# Designing a minibinder for a DUF2059 protein

The target is a DUF2059 domain-containing protein from Magnetospirillum gryphiswaldense.

Target sequence: MLLRAITIVALAWISWATPALADTKSDKIRALIRETGTEAAIRDSMTQMTGNIIPMIRQSLKDAPPALVAMVEEELNAGFRNAIGDFIASTIPLYSDTFSEGEIDDMRTFYGTPTGQKMAAQQGPLLQRSMSAGAVIGRRVAQEAMEKAMQRYQATQPPK

Starting binder: SKEEMESIKKQLKEVVTIVVMALFGLFSNVAAFYFGLPGPTEESYQEALDAIEEVEEEIDKLP

Modelled complex:
Amino acid sequence: MLLRAITIVALAWISWATPALADTKSDKIRALIRETGTEAAIRDSMTQMTGNIIPMIRQSLKDAPPALVAMVEEELNAGFRNAIGDFIASTIPLYSDTFSEGEIDDMRTFYGTPTGQKMAAQQGPLLQRSMSAGAVIGRRVAQEAMEKAMQRYQATQPPK
Amino acid sequence: SKEEMESIKKQLKEVVTIVVMALFGLFSNVAAFYFGLPGPTEESYQEALDAIEEVEEEIDKLP
């Protein structure tokens, strides 16, 4: 059941893609996704997501039999590993529809350069730092808005 | 007992929400950052909610 939920979510993403074609362009796109560091970044993000949600999952299952909790964690970890491949497969037709084979070749040539390889190695860390900055900004915006809204609301209320 | 099974089902439903929303968030961010795709849409968010409801119905069918 839980694995079917993960499959349903992955299939919903795949259902928006055109059928995969077994050809040289698709193979080049798979290679590009690896060479840009995108696959490694997805894998690292999945590891971080898993570490973040496992405590939440265990809290939700705190009254469940320990054997069931262990089985749920095992099946989820297996499902998460498979979901990466399913996601990458869903993006291939999107790239194929967007870029010509020559444009894919140009991108692969760039990522073969020393600068391109540095960019591929740093995209994951850059994404993570960007998400962290976004979380800091989001917390500040929410806190300031809630404080100001509450102060404004209280100023409209009769003294207790 | 029936009460234990219903409690287990409730706990499994909470896990389903956590997992579906975590995967939805992760793949939406990757799609936006690496593939230049739009982030979550009302349609894609509703699809995630529908998936949760579908799995919850299947959990209710467990013996």
């Amino acid at each position: 059941m839980l694995l079917r939920a993960i499959t349903i979510v992955a299939l919903a993403w795949i259902s928006w893609a055109t059928p995969a074609l077994a050809d040289t362009k698709s193979d080049k796109i798979r290679a590009l996704i690896r060479e840009t560091g995108t696959e490694a970044a997805i894998r690292d993000s999945m590891t971080q997501m898993t570490g973040n949600i496992i405590p939440m999952i265990r809290q939700s299952l705190k009254d469940a039999p320990p054997a069931l909790v262990a089985m749920v964690e095992e099946e989820l970890n297996a499902g998460f590993r498979n979901a990466i491949g399913d996601f990458i497969a869903s993006t291939i037709p999107l790239y194929s529809d967007t870029f010509s084979e020559g444009e894919i070749d140009d991108m692969r040539t760039f990522y073969g350069t020393p600068t391109g390889q540095k960019m591929a190695a740093q995209q994951g860390p850059l994404l993570q730092r960007s998400m962290s900055a976004g979380a800091v900004i989001g917390r500040r915006v929410a806190q300031e808005a809630m404080e100001k809204a509450m102060q404004r609301y209280q100023a409209t209320q009769p003294p207790k | 007992s029936k009460e234990e099974m219903e409690s287990i089902k409730k706990q499994l439903k909470e896990v389903v929400t956590i997992v579906v929303m975590a995967l939805f968030g992760l793949f939406s961010n990757v799609a936006a950052f690496y593939f230049g795709l739009p982030g979550p849409t009302e349609e894609s968010y509703q699809e995630a909610l529908d998936a949760i409801e579908e799995v919850e119905e299947e959990i209710d069918k467990l013996p």

All structures and binding effects here are computed predictions, with no experimental measurement behind them.

## The middle of the binder's first helix

Should we expect editing the binder's Val30 to Ile to leave binding intact, or change it?

Result: Change it, with predicted binding improving. Both side chains rest against the target's Ile42 and Phe87, so the partners do not explain the gain, though isoleucine's extra carbon may fill this hydrophobic space better. The binder's Gln11 loses a hydrogen bond to the backbone of target Lys62. This variant becomes the best design so far, the baseline for subsequent edits.

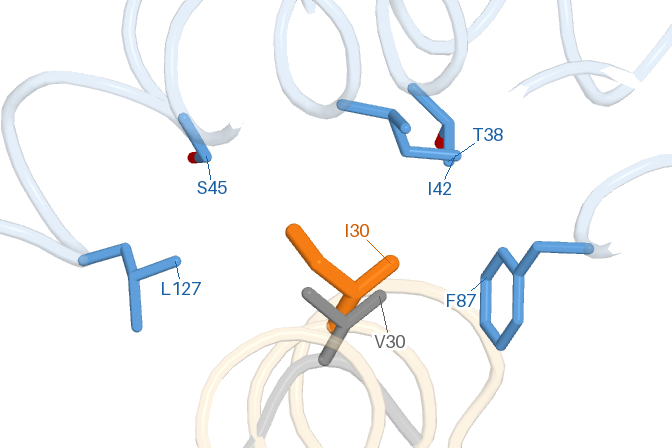
Val30 to Ile, with the old side chain gray, the new one orange, and target residues including Ile42 and Phe87 blue. Here and below, any dashes link polar atoms that lie close in one sampled model; the text goes by what most predictions agree on, which may be fewer bonds.

What verdict would you give Ala22 to Gly?

Result: Unfavourable; predicted binding goes down. Alanine's methyl group meets the target's Met49 and Ile53, whereas glycine only grazes Met49. Removing the side chain probably leaves a gap and makes the helix more flexible. Ala22 stays.

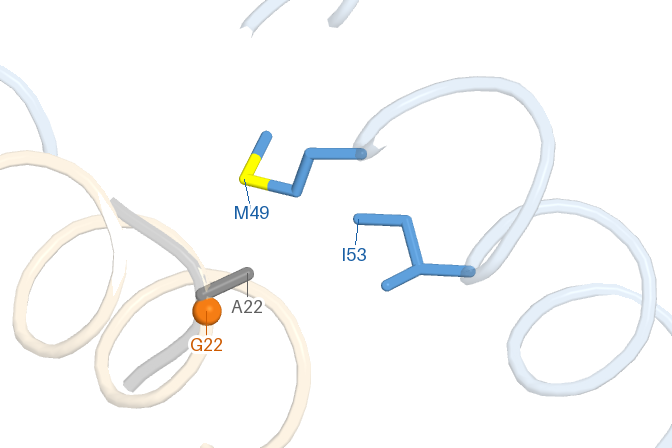
Ala22 to Gly beside the target's Met49 and Ile53.

Is the Leu26 to Phe variant predicted to bind more strongly?

Result: No, it appears comparable. The ring keeps leucine's contacts with the target's Ser45, Met46 and Met49 and adds Ile42. Other contacts come and go: the binder's Ala31 reaches target Phe87, for example, while its Ile18 loses target Ile53. These shifts may cancel out, and Leu26 is retained.

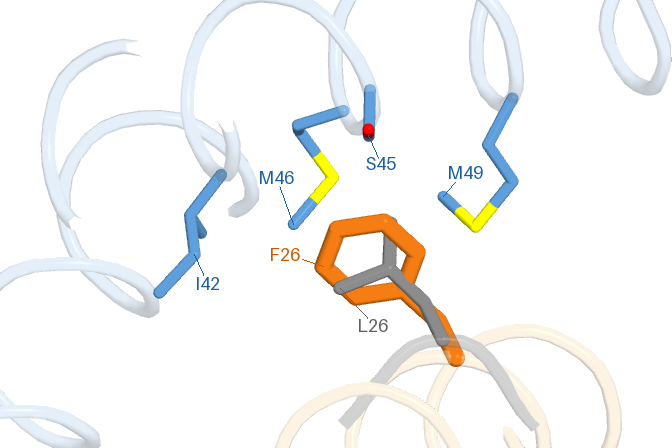
Leu26 to Phe among the target's Ile42, Ser45, Met46 and Met49.

## Along the helices and the connecting loop

Would Asn29 to Leu, together with Leu37 to Val, alter predicted binding?

Result: Yes, for the worse. Binder position 29 only brushes the target's Met131 with either side chain. In the binder's loop, the shorter valine gives up leucine's contact with target Leu94, and the binder's Tyr34 also loses target Leu127. Those losses could explain the decline, but neither edit is tested alone. Both are dropped.

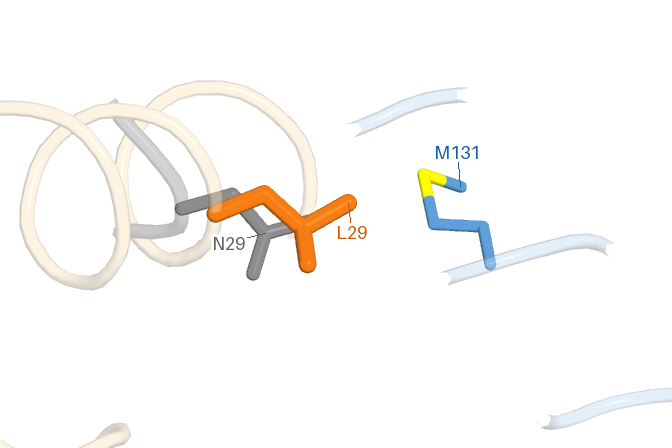
Asn29 to Leu near the target's Met131.

How would you judge Glu14 to Lys combined with Glu54 to Met?

Result: Neutral; predicted binding is flat. Glu14 hydrogen-bonds to the target's Ser60, while lysine simply lies against it. On the binder's second helix, Glu54 skims target Ile8 and methionine finds no lasting partner. Neither original contact seems essential, but the pair offers no gain and is not kept.

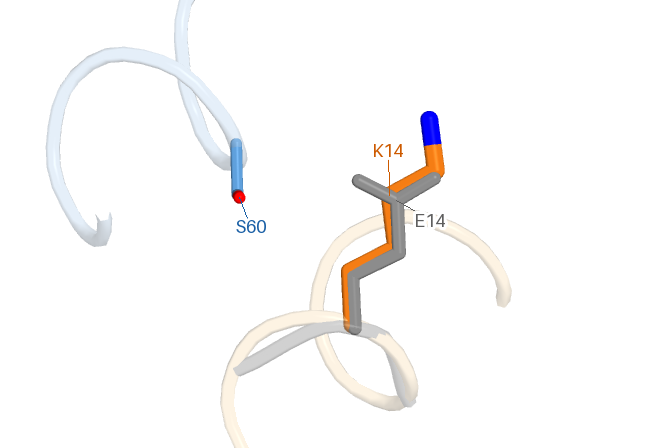
Glu14 to Lys next to the target's Ser60.

Does the model predict tighter binding for Gln11 to Phe with Ser44 to Trp?

Result: No, this variant fares far worse, and the model cannot place it reliably on the target. Gln11 had touched the target's Ser60, Leu61 and Asp63 and hydrogen-bonded to the backbone of Asp63 and Ala64, which a phenylalanine side chain cannot do. Ser44, on the second helix, had no persistent contact. Losing a polar anchor is a plausible cause, but the bulky tryptophan could also be responsible. Neither is kept.

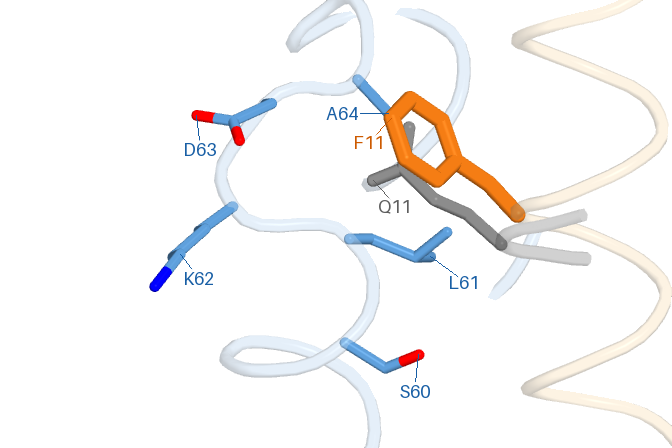
Gln11 to Phe beside the target's stretch from Ser60 to Ala64.

Should we expect Phe24 to Ile to leave binding as it is?

Result: No, predicted binding weakens. On the binder's first helix, Phe24 leans against the target's Trp13, while isoleucine holds no consistent contact. The broad ring probably reaches a surface that the smaller, branched side chain cannot. Phe24 remains.

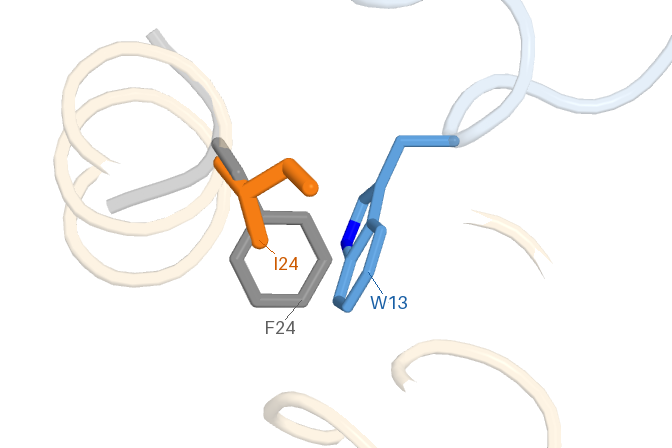
Phe24 to Ile near the target's Trp13.

What is your verdict on Leu23 to Tyr?

Result: Unfavourable; computed binding falls. Leu23 sits among the target's Ile6, Met46, Met49 and Phe80. Tyrosine keeps all but Ile6, and the binder's Phe27 loses target Ala83. A larger ring with a polar tip seems poorly suited to these oily surroundings, so leucine stays.

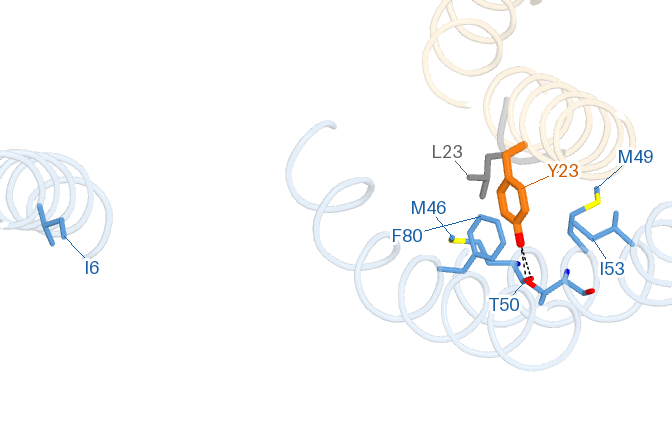
Leu23 to Tyr among target residues including Ile6, Met46, Met49 and Phe80.

Is a variant with Pro40 to Ala and Glu58 to Lys predicted to bind more strongly?

Result: No, it looks much the same. Position 40, in the binder's loop, has no regular partner before or after. On the second helix, lysine loses the contact Glu58 made with the target's Met1, which suggests that contact matters little. The best design so far is unchanged.

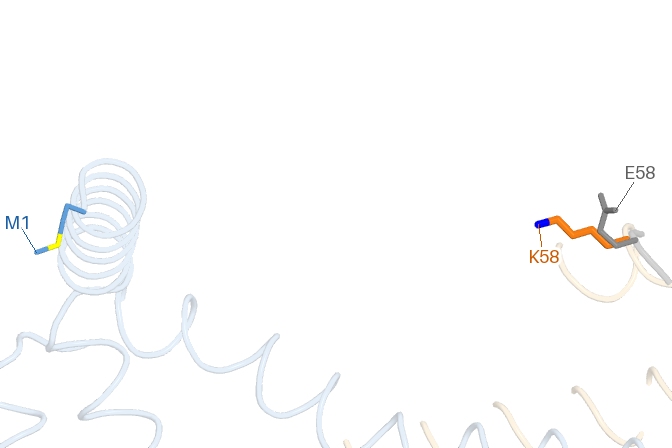
Glu58 to Lys near the target's Met1.

## Facing the target's Phe87 and Met49

Will Ile30 to Pro preserve predicted binding, or shift it?

Result: Shift it, for the worse. Isoleucine's contacts with the target's Ile42 and Phe87 disappear, and proline makes no stable replacements. Proline also lacks the backbone NH that a helix uses for hydrogen bonding, so it may distort this turn. Ile30 is kept.

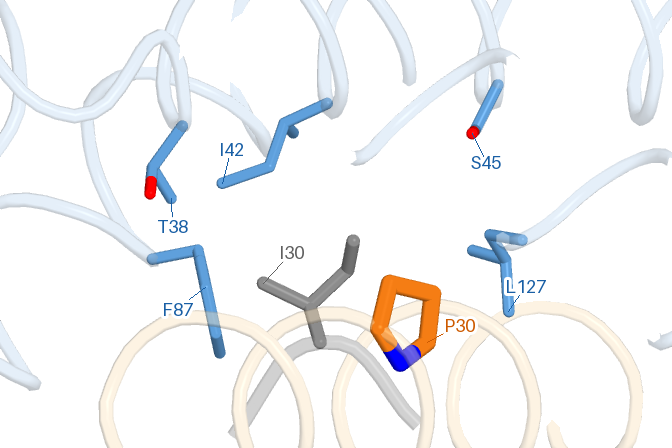
Ile30 to Pro, with target residues including Ile42 and Phe87.

How would you rate Phe35 to Leu, at the end of the first helix?

Result: Favourable; predicted binding rises. Leucine gives up the target's Ile33 but keeps Thr38, Phe87, Thr91 and Tyr95, and its backbone gains a hydrogen bond to Tyr95. The smaller side chain may let the helix end settle more comfortably, even though the binder's Tyr34 loses its contact with target Leu127 and its hydrogen bond to target Gln123. Leu35 joins Ile30 in the best design so far.

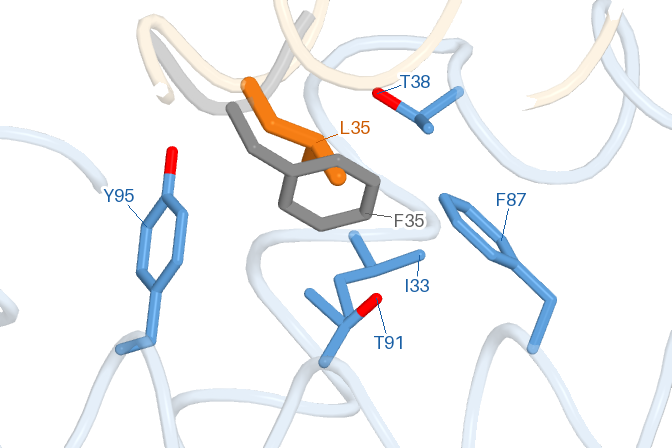
Phe35 to Leu among the target's Ile33, Thr38, Phe87, Thr91 and Tyr95.

Is Leu26 to Tyr expected to strengthen binding?

Result: No, predicted binding is far weaker. Tyrosine keeps the target's Ser45, Met46 and Met49 and even hydrogen-bonds to Ser45 and the backbone of Ile42, while the binder's Ile30 loses target Ala41. Since phenylalanine was tolerated here, albeit before the edit at position 35, the hydroxyl is the likely problem. Fitting it in and stripping away its water may cost more than the new bonds repay. Leu26 stays.

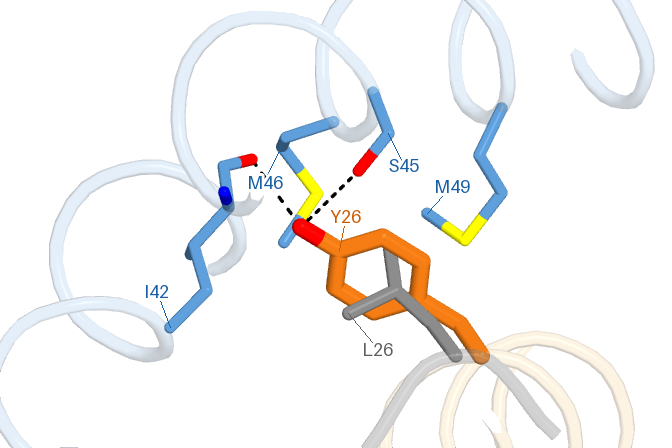
Leu26 to Tyr beside the target's Ile42, Ser45, Met46 and Met49.

Should we expect Ala22 to Ser, together with Pro40 to Ala, to change binding?

Result: Yes, predicted binding improves. Serine touches the target's Met49 and Ile53 just as alanine did, and binder position 40 still has no lasting partner, so the contacts do not explain the gain. Pro40 to Ala appeared earlier in a neutral pair, but neither edit is isolated and the credit cannot be divided. Both are carried forward.

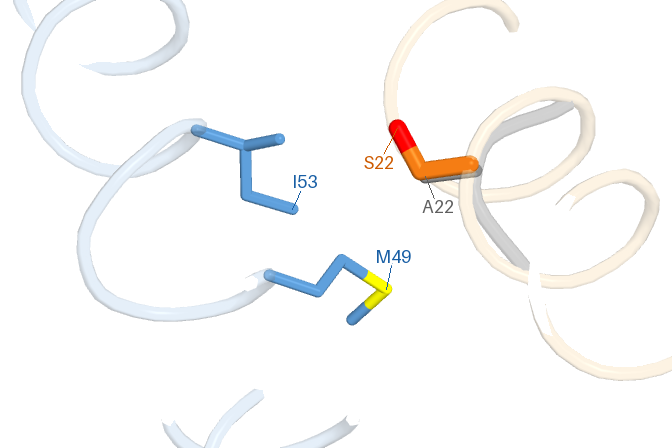
Ala22 to Ser against the target's Met49 and Ile53.

What verdict would you give Leu35 to Phe in this background?

Result: Unfavourable; modelled binding declines. The ring regains the target's Ile33, but the backbone hydrogen bond to Tyr95 goes, as does one between the binder's Phe33 backbone and target Gln123. This agrees with the earlier comparison and suggests that the seating of the helix end matters more than added bulk. Leu35 is retained.

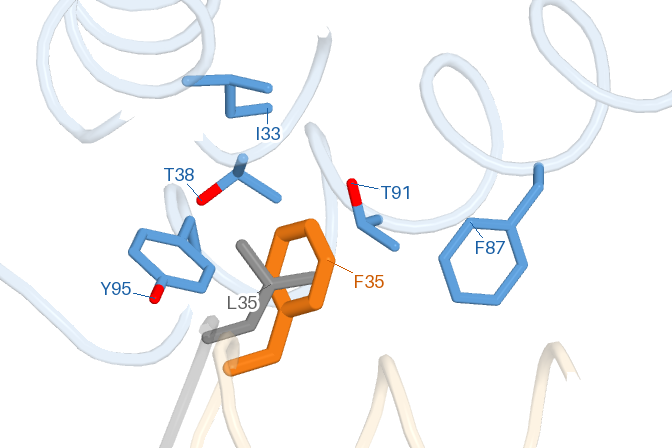
Leu35 to Phe, with the target's Ile33, Thr38, Phe87, Thr91 and Tyr95.

## Toward the two ends of the first helix

Is a variant combining Ile30 to Val and Leu37 to Val predicted to bind more strongly?

Result: No, it appears to bind much more weakly. Val30 keeps the target's Ile42 and Phe87 but misses Ala41, which isoleucine reaches in this background. Val37 loses leucine's faint contact with target Leu94. The binder's Phe27 and Leu35 also lose target Met46 and Thr38, respectively. The earlier preference for Ile30 suggests that edit contributes, though its share is unknown. Both are discarded.

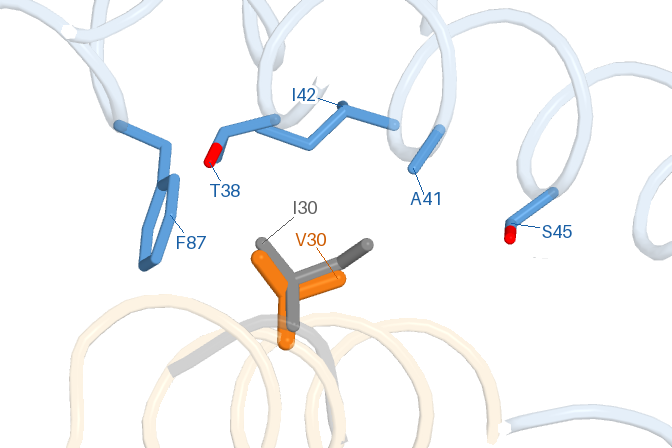
Ile30 to Val near target residues including Ala41, Ile42 and Phe87.

Would Phe27 to Ile plus Tyr34 to Glu leave predicted binding intact, or change it?

Result: Change it, and greatly for the worse. Phe27 spans the target's Met46, Ala83 and Phe87, whereas isoleucine reaches only Phe87. Tyr34 covers the target's Gly37, Thr38, Ala41 and Gln123 and hydrogen-bonds to the Gly124 backbone, while glutamate touches just Gln123 and Leu127. Both edits remove broad aromatic surfaces, and either could account for the loss. The original rings stay.

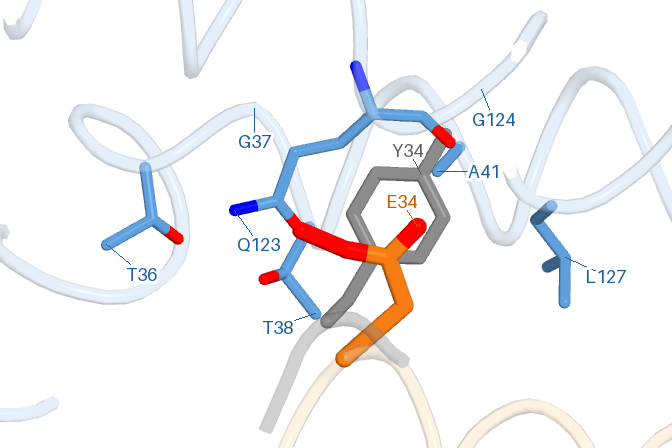
Tyr34 to Glu among target residues including Gly37, Thr38, Ala41, Gln123, Gly124 and Leu127.

How would you judge Ile30 to Asn?

Result: Strongly unfavourable; predicted binding drops sharply. Asparagine retains the target's Ile42 but loses Ala41 and Phe87, and the binder's Phe33 loses its backbone hydrogen bond to target Gln123. A polar amide is probably a poor match for this hydrophobic site, so Ile30 remains.

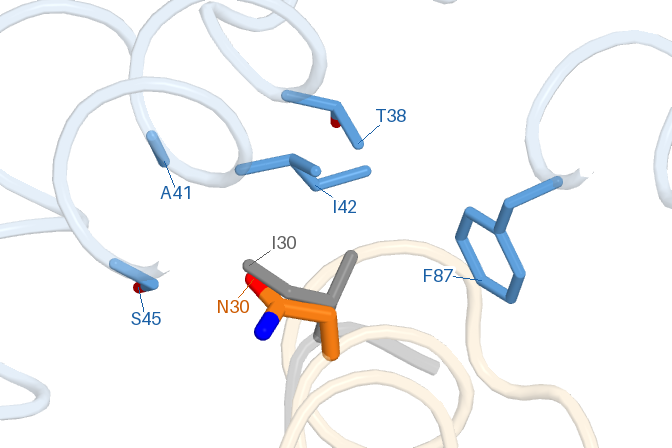
Ile30 to Asn, with target residues including Ala41, Ile42 and Phe87.

Is the Val15 to Phe variant expected to bind more tightly?

Result: No, its predicted binding is far weaker. Valine nestles against the target's Ile57 and Leu61. The ring keeps Ile57 but trades Leu61 for Val72 and Leu76. The binder's Gln11 gains hydrogen bonds to target Ser60 and Asp63, while its Ile18 loses target Ile53. Despite the new contacts, the ring may be too large for the helix to sit properly. Val15 stays.

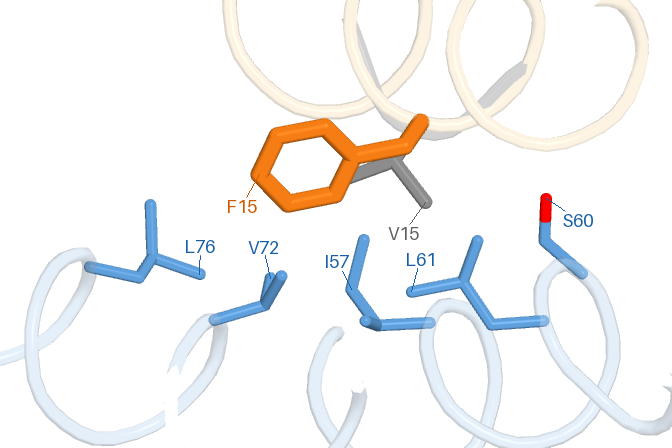
Val15 to Phe among the target's Ile57, Ser60, Leu61, Val72 and Leu76.

Should we expect Leu35 to Val to affect binding?

Result: Yes, predicted binding becomes much worse. Valine keeps the target's Thr91 and Tyr95 but loses Thr38, Phe87 and the backbone hydrogen bond to Tyr95. It seems too short for a site where phenylalanine seemed too bulky, and Leu35 is kept.

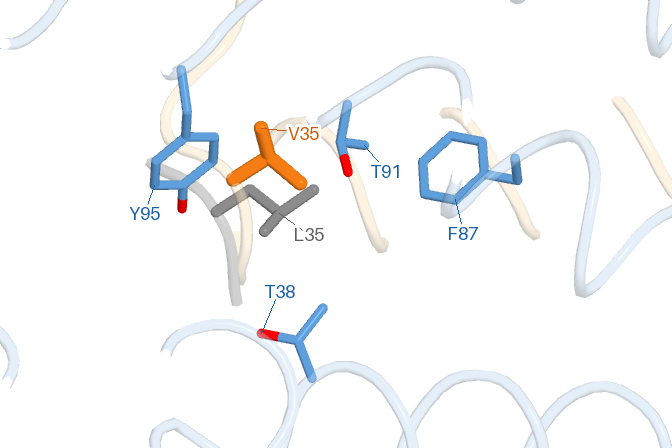
Leu35 to Val beside the target's Thr38, Phe87, Thr91 and Tyr95.

## What this target wants

The best design overall carries Ala22 to Ser, Val30 to Ile, Phe35 to Leu and Pro40 to Ala. It is predicted to bind far better than the starting binder, and its interface is modelled with confidence.

Final binder: SKEEMESIKKQLKEVVTIVVMSLFGLFSNIAAFYLGLPGATEESYQEALDAIEEVEEEIDKLP

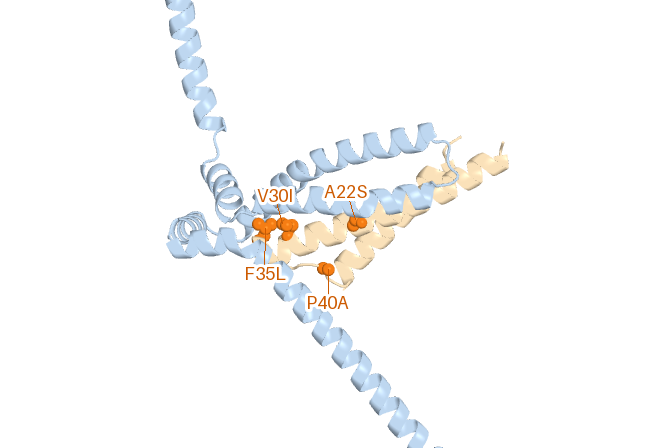
The final complex, with the target pale blue, the binder pale orange and the side chains that differ from the start as orange spheres.

The predictions favour one long, largely hydrophobic helical face, with each side chain sized to its site. On the binder, that means compact Val15 against the target's Ile57 and Leu61, Leu23 against Met46, Met49 and Phe80, and leucine or phenylalanine at position 26. Binder Ile30 best suits the patch formed by the target's Ala41, Ile42 and Phe87, and binder Leu35 the site beside Thr91 and Tyr95. Position 22 does well with a small side chain, alanine or serine. Binder Ile18 and Val19 extend this face but were not varied.

The predictions also favour keeping the binder's aromatic Phe24 and, on the evidence of paired edits only, Phe27, Tyr34 and the hydrogen-bonding Gln11. Positions 14, 40, 54 and 58 appear more forgiving. They disfavour glycine at 22, proline or asparagine at 30, tyrosine at 23 or 26, phenylalanine at 15, and anything tried in place of leucine at 35. In these models, extra contacts or hydrogen bonds do not make up for a side chain of the wrong size or polarity.